Shaping a Minibinder Interface on a TetR Family Regulator

The target is a putative TetR superfamily transcriptional regulator from Lactobacillales. Its binding site is a largely helical surface where hydrophobic side chains lie among glutamates and lysines.

Target sequence: MTIFSEGVEKMRETREMIINAVMRLALKDRHQEQLTLTEIALEAGISRQAIYQKHFKSVTEIFEYIHLTIDEQIWQVFEQKVLTLPPNKLYQGIAEQILPLIYQHREWLKVLYGTNIDLKWRKYLYEKYSTAAIMYLKNQPGLNSPLSQEKTVKILTDHIIAIISAWLSDEVPLHPTQFSQVFLEMMVRSPESFLRG

Starting binder, 82 residues: SEAARKRAAARSARFIIRLLRVIAAESRSPEIRAEARRLIRALEQFLKDLPGDDPDWERKLYRLSRESYSFLHDALSAVDNQ

This is the structural model for those sequences.
């Protein structure tokens, strides 16, 4: 272990404390859409000046860091291990490769999906992943759908996001090795079938 | 490591460029083609600068990615209105 290694871990730990303060504040008022550095500093127990000088110049930068932290690993795996699969294995790939990574970030994602503190997160993810899916399918055999490819992919993307959001809404979400089967069932069965006991 | 993160960033930027090149080649709108080319140039400049020591490179990629995917999403929706 080196001095540089210890400094990097300390910086990361402090940033995690700041982010966890943001998440706690968001849960206190689920309709809240704005925070200040002053509020975050007080909640985190870190001076506003230290946040500003060493970590984040604005609340916008905090959310940008959160987005990058969650999505960097997920996107790499999606691009390298999911988008390389044939269409008939795509959902299995998501279940096996992506759900565990989502679970890893579940504490922050519960807040991002369950509050109004960061509506830009949902828009960005939706636009990024649906666009990637549309372009992936342009290189494949055509869809068998009564809607356009673009509209079909948007609906399927929203469906996946809704299933994940519901999963993470539980106080203790089911482990991804178990939830993978639920995820795949939710993708296959018609929504009407869930209304008939 | 930062080197691994920069390699991932480069892959992400190149992926976006590939998508933008499809739009620049295939869109019937001169305005959409021009915007795709502008974003390609911005991402190519990002890639050229990435080996340097810019402390803000991660936020720059995020902002370019957000702008690019918003544009791509809208451009694909416009094609679908045919």
């Amino acid at each position: 272990m080196t001095i540089f290694s210890e400094g990097v871990e300390k910086m990361r730990e402090t940033r995690e404390m700041i982010i966890n303060a943001v998440m706690r504040l968001a849960l206190k008022d689920r309709h809240q859409e704005q925070l200040t550095l002053t509020e975050i500093a007080l909640e985190a127990g870190i001076s506003r000046q230290a946040i500003y000088q060493k970590h984040f110049k604005s609340v916008t930068e905090i959310f940008e860091y959160i987005h990058l932290t969650i999505d960097e690993q997920i996107w790499q795996v999606f691009e390298q291990k999911v988008l390389t699969l044939p269409p008939n294995k795509l959902y299995q790939g998501i279940a096996e490769q992506i759900l565990p990574l989502i679970y890893q970030h579940r504490e922050w994602l519960k807040v991002l999906y369950g509050t109004n503190i960061d509506l830009k997160w949902r828009k960005y993810l939706y636009e990024k992943y649906s666009t990637a899916a549309i372009m992936y399918l342009k290189n494949q055999p055509g869809l068998n759908s009564p809607l356009s490819q673009e509209k079909t992919v948007k609906i399927l993307t929203d469906h996946i996001i809704a299933i994940i959001s519901a999963w993470l809404s539980d106080e203790v979400p089911l482990h991804p090795t178990q939830f993978s089967q639920v995820f795949l069932e939710m993708m296959v069965r018609s929504p009407e079938s869930f209304l008939r006991g | 490591s930062e080197a691994a993160r920069k390699r991932a960033a480069a892959r992400s930027a190149r992926f976006i460029i590939r998508l933008l090149r499809v739009i620049a080649a295939e869109s019937r709108s001169p305005e959409i083609r021009a915007e795709a080319r502008r974003l390609i140039r911005a991402l190519e400049q990002f890639l050229k600068d990435l080996p340097g020591d810019d402390p803000d490179w991660e936020r720059k990629l995020y902002r370019l990615s957000r702008e690019s995917y918003s544009f791509l999403h809208d451009a694909l929706s416009a094609v679908d209105n045919q």

Helix 1 of the binder lies against target residues Trp75, Gln76, Glu79 and Met135. Helix 3 runs from the target's acidic Glu61 and Glu64, past Tyr124 and Thr131, to Glu150 and Lys154. All structures and effects on binding described here are computed, and none has been tested by experiment. Each design is made from, and compared with, the best design so far, initially the starting binder.

Design 1. Y69L+L72A is predicted to weaken binding greatly. In binder helix 3, Tyr69 rests against target Lys128 and Thr131, and Leu72 also meets Thr131. Leucine at 69 keeps only Lys128, while alanine at 72 makes no lasting contact. Reduced packing around Thr131 is a plausible cause, although helix 1 contacts also shift and the two changes cannot be judged separately. Neither is kept.

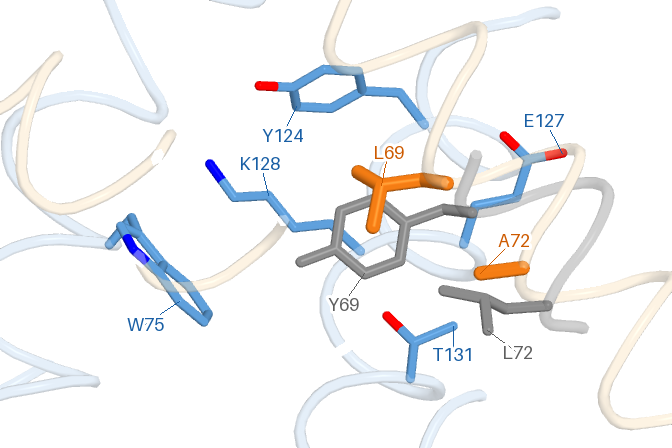
Y69L+L72A near target Lys128 and Thr131, with old side chains in gray, new ones in orange and target residues in blue. The close-ups each come from a single predicted structure, whose polar contacts are dashed; the discussion ignores those that don't recur across predictions.

Design 2. R59N+S65P+L76I is expected to hurt badly. Binder Arg59 gives up its salt bridge to target Glu61, and binder Ser65 its hydrogen bond to target Tyr124. Proline, which lacks a backbone amide hydrogen, may also distort helix 3. Isoleucine at 76 retains target Ile134 and Met135 and adds Thr131, so it seems the least likely culprit. All three changes are dropped.

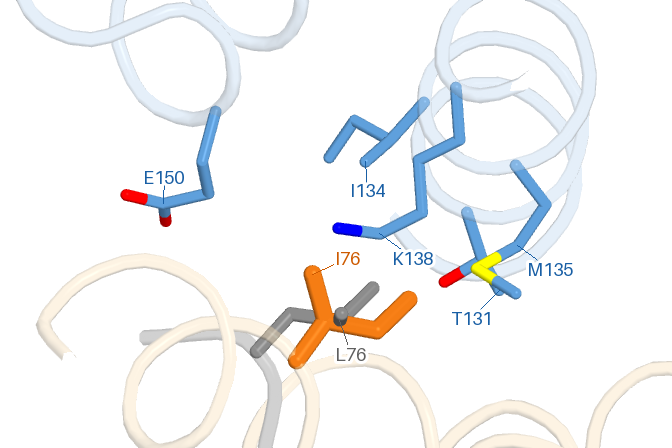
L76I beside target Thr131, Ile134 and Met135.

Design 3. S12F is predicted to impair binding. Ser12, in binder helix 1, only grazes target Trp75, whereas phenylalanine presses against both Trp75 and Lys128. Elsewhere, binder Ala8 loses its packing with target Gln76, and binder Asp80 its hydrogen bond to target Ser148. The ring may gain its contacts by nudging the binder out of position. Serine stays.

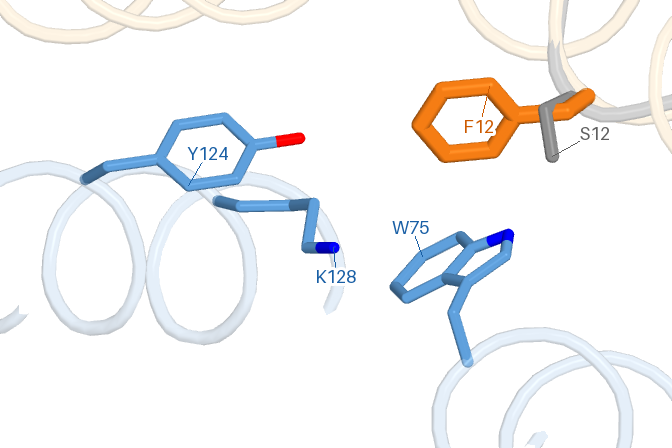
S12F with target Trp75, Tyr124 and Lys128.

Design 4. With F15H, binding is predicted to weaken. Phe15 of binder helix 1 nestles among target Trp75, Glu79, Leu83 and Ala132. The smaller, more polar histidine trades that packing for a hydrogen bond to Glu79, apparently a poor exchange on this mostly nonpolar patch. The change is discarded.

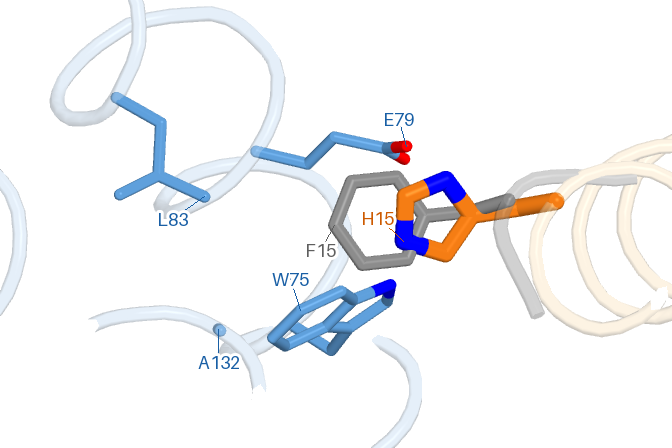
F15H among target Trp75, Glu79, Leu83 and Ala132.

Design 5. H73F is predicted to strengthen binding. His73, in binder helix 3, lies against target Tyr126, Glu127 and Lys154 and forms a hydrogen bond with the lysine. Phenylalanine forgoes that bond and contacts Glu127, Ser130 and Lys154. Even charged residues have nonpolar stems, and a hydrophobic ring may cover them at a lower cost in shed water. This becomes the best design so far.

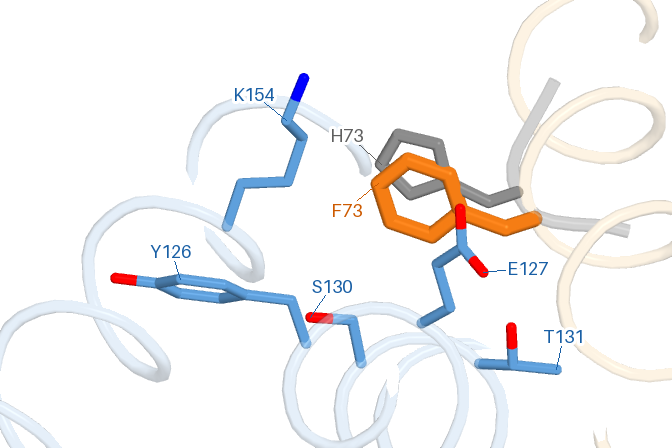
H73F with target Tyr126, Glu127, Ser130 and Lys154.

Design 6. F73T is expected to hurt. Where the binder's phenylalanine spans target Glu127, Ser130 and Lys154, threonine merely brushes Glu127 and Thr131. Binder Val22 and Leu76 also lose touch with target Met135. A short, branched side chain probably cannot reach across this gap, and Phe73 is retained.

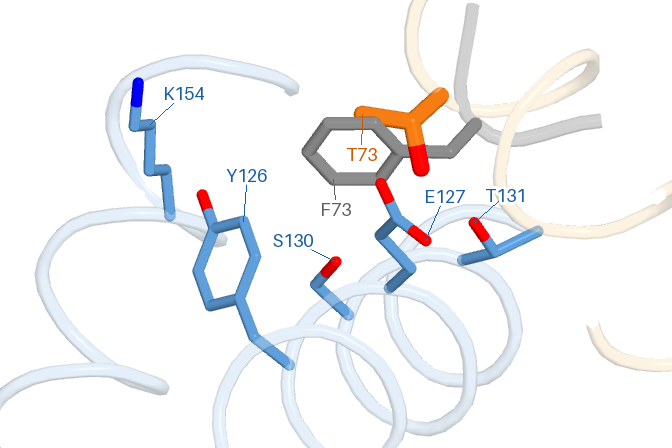
F73T facing target Glu127, Ser130, Thr131 and Lys154.

Design 7. L76K is predicted to weaken binding. Leu76 of binder helix 3 sits on target Thr131, Ile134 and Met135. Lysine still reaches the two hydrophobic residues, but loses Thr131 and brings a positive charge close to target Lys138. Repulsion and poorer packing are both likely costs, so leucine remains.

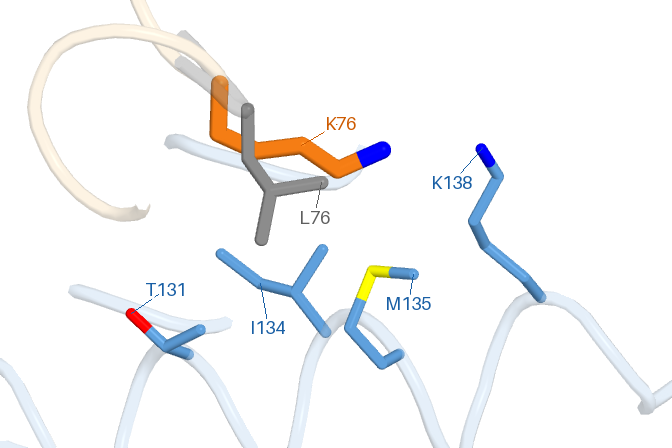
L76K near target Ile134, Met135 and Lys138.

Design 8. F15N+E26A+S70N is predicted to impair binding. Like histidine, asparagine at binder position 15 replaces aromatic packing with a hydrogen bond to target Glu79. Alanine at 26 removes a faint contact with target Lys138, while asparagine at 70 gains a hydrogen bond to target Glu127. Contacts with target Gln76 are also lost. The parallel with design 4 points to position 15 without proving it responsible, and the set is dropped.

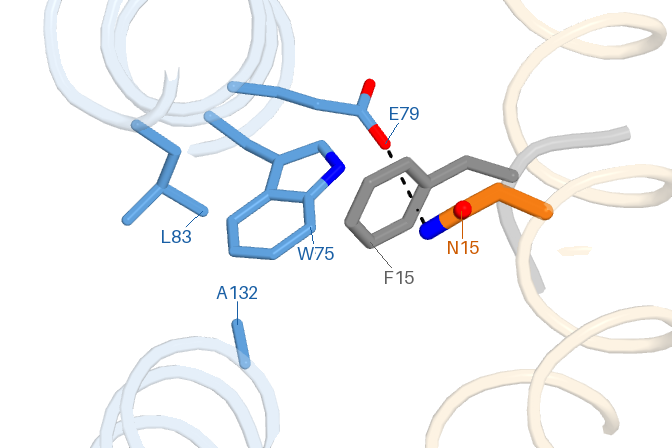
F15N with target Trp75, Glu79 and Leu83.

Design 9. For Y62H+F73V, the prediction is much weaker binding. Histidine at 62, in binder helix 3, preserves the tyrosine's contacts with target Glu64, His67 and Tyr124, including the hydrogen bond to His67, and adds Leu68. Valine at 73 keeps target Glu127 but loses Ser130 and Lys154, and binder Arg59 loses a salt bridge to target Glu64. The valine recalls the threonine of design 6, though a cost at 62 cannot be excluded. Neither change is carried forward.

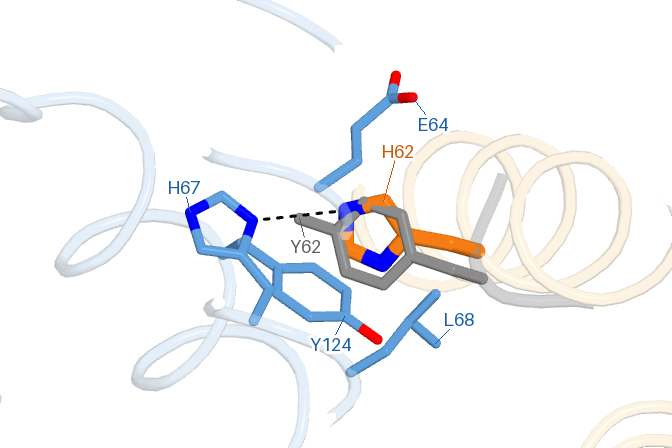
Y62H among target Glu64, His67, Leu68 and Tyr124.

Design 10. A8Y+F15V is expected to hurt substantially. Ala8 in binder helix 1 sits close enough to target Gln76 for a backbone hydrogen bond. Tyrosine touches target Glu72 and Gln76 but lacks that bond. Meanwhile, valine at 15 loses target Trp75 and Leu83 and scarcely reaches Glu79. Added bulk at one position and lost bulk at the other may together unseat the helix. Both changes are discarded.

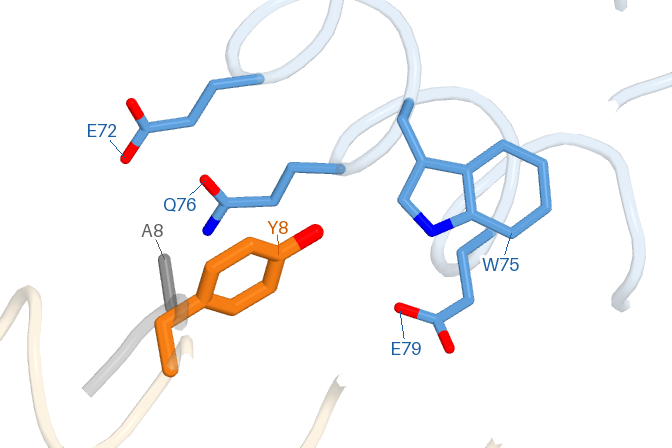
A8Y beside target Glu72 and Gln76.

Design 11. R11V+F15W is predicted to impair binding severely. Valine removes the hydrogen bond from binder Arg11 to target Gln76. One helical turn away, tryptophan at 15 keeps target Trp75 and Leu83 but no longer lies against Glu79. The larger ring may fit poorly, and valine is less suited to a helix than arginine, but their shares of the loss are unknown. The pair is not kept.

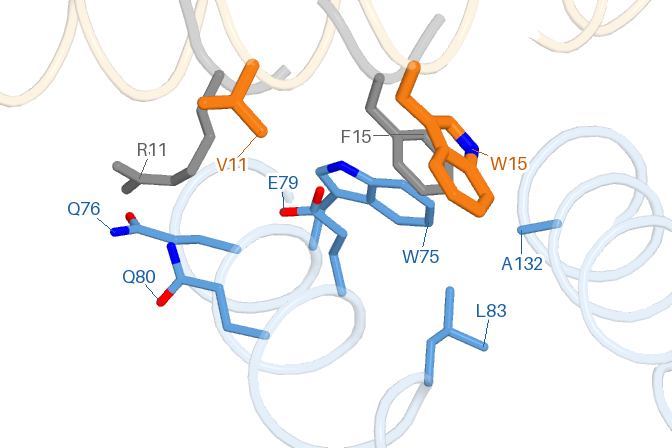
R11V+F15W with target Trp75, Gln76, Glu79 and Leu83.

Design 12. R18T is expected to leave binding about the same. Arg18 in binder helix 1 forms a salt bridge with target Glu79, while threonine has no persistent partner. The bridge may be worth little, as is common when water competes for surface charges. With no clear gain, arginine stays.

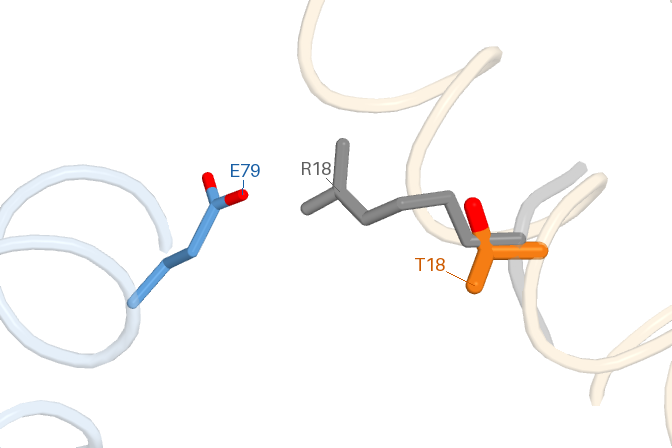
R18T opposite target Glu79.

Design 13. Y69W+D80A is predicted to improve binding. Tryptophan at binder position 69 keeps the tyrosine's contacts with target Lys128 and Thr131 and extends to Trp75 and Ala132. Near the end of helix 3, binder Asp80 forms a hydrogen bond to the backbone of target Glu150, but also places two negative charges together. Alanine removes both the bond and the repulsion. Broader packing, charge relief or both could explain the gain, and this is now the best design so far.

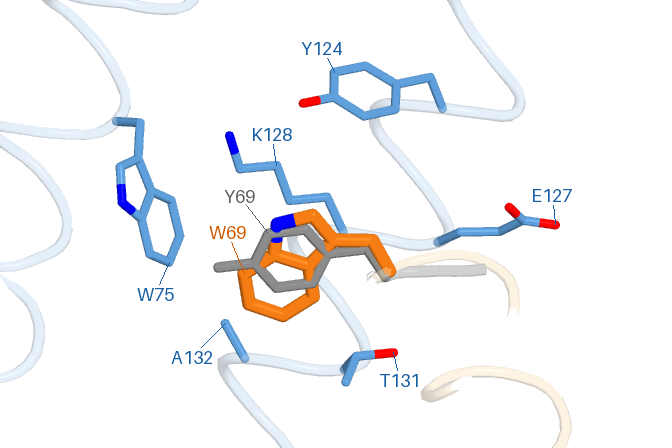
Y69W among target Trp75, Lys128, Thr131 and Ala132.

Design 14. R11K+R63Y+F73N leaves predicted binding essentially unchanged. Lysine at binder position 11 loosens a contact with target Gln80, and tyrosine at 63 swaps a salt bridge to target Glu64 for a hydrogen bond. Asparagine at 73 packs less widely than phenylalanine but forms hydrogen bonds with target Thr131 and Lys154. These may compensate for the ring, or gains elsewhere may mask a loss. None of the changes is adopted.

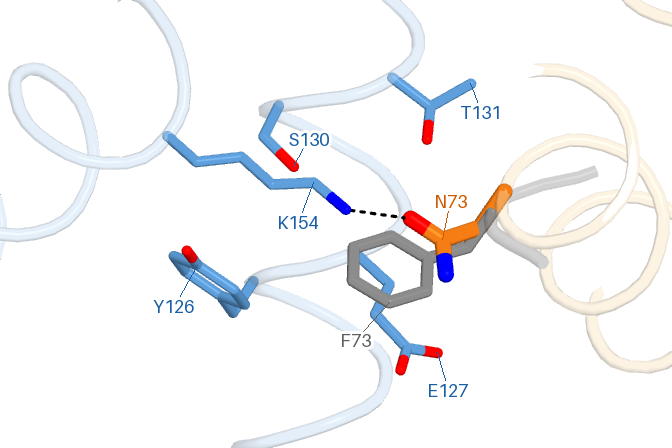
F73N with target Glu127, Thr131 and Lys154.

Design 15. F15Y+R59L+W69Y is expected to help. Tyrosine at binder position 15 holds a ring against target Trp75 and Glu79, though it loses Leu83. Leucine at 59 gives up the salt bridge to target Glu61 and lies along Glu61, Glu64 and Leu68, while binder Arg63 takes over the bridge. Restoring tyrosine at 69 surrenders that position's contacts with target Trp75 and Ala132. Wider packing at 59 is a plausible source of the gain, but no change is tested alone. All three are kept.

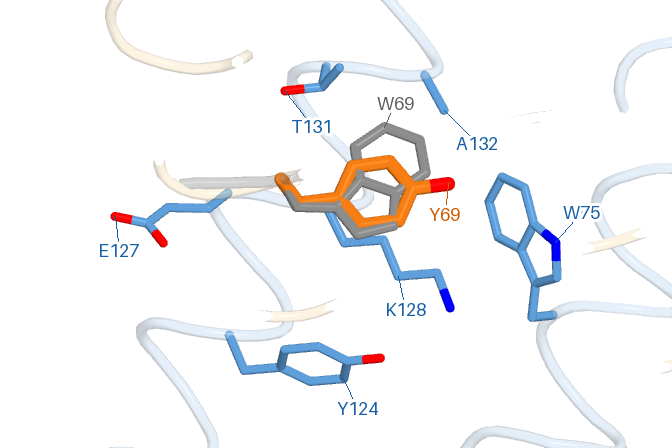
W69Y near target Trp75, Lys128, Thr131 and Ala132.

Design 15 is the best overall. It differs from the starting binder by F15Y+R59L+H73F+D80A and is predicted to bind far better, with a confidently modeled interface.

Final sequence: SEAARKRAAARSARYIIRLLRVIAAESRSPEIRAEARRLIRALEQFLKDLPGDDPDWELKLYRLSRESYSFLFDALSAVANQ

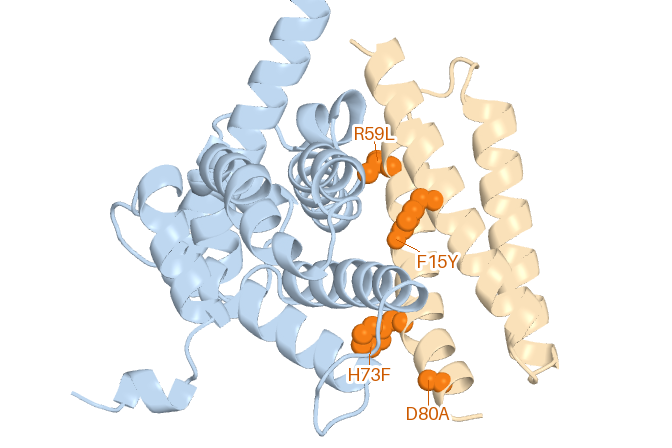
The final complex, with the target in pale blue, the binder in pale orange and side chains that differ from the start as orange spheres.

For this target, the predictions favor a binder that packs along two helices. On helix 1, position 15 suits phenylalanine or tyrosine lying against both target Trp75 and Glu79, with small residues at 8 and 12. On helix 3, the clearest preferences are phenylalanine at 73, beside target Glu127 and Lys154, and leucine at 76, on target Ile134 and Met135. Asparagine may also serve at 73. Combined changes lend more tentative support to binder Leu59, Tyr62, Leu72 and Ala80, with tyrosine or tryptophan at 69.

The predictions disfavor smaller side chains at binder position 15, and possibly tryptophan there too. They also argue against a bulky ring at 12, short branched residues at 73, a positive charge at 76 and, probably, proline within helix 3. In these models, well-fitted packing at 15, 73 and 76 counts for more than the salt bridge from binder Arg18.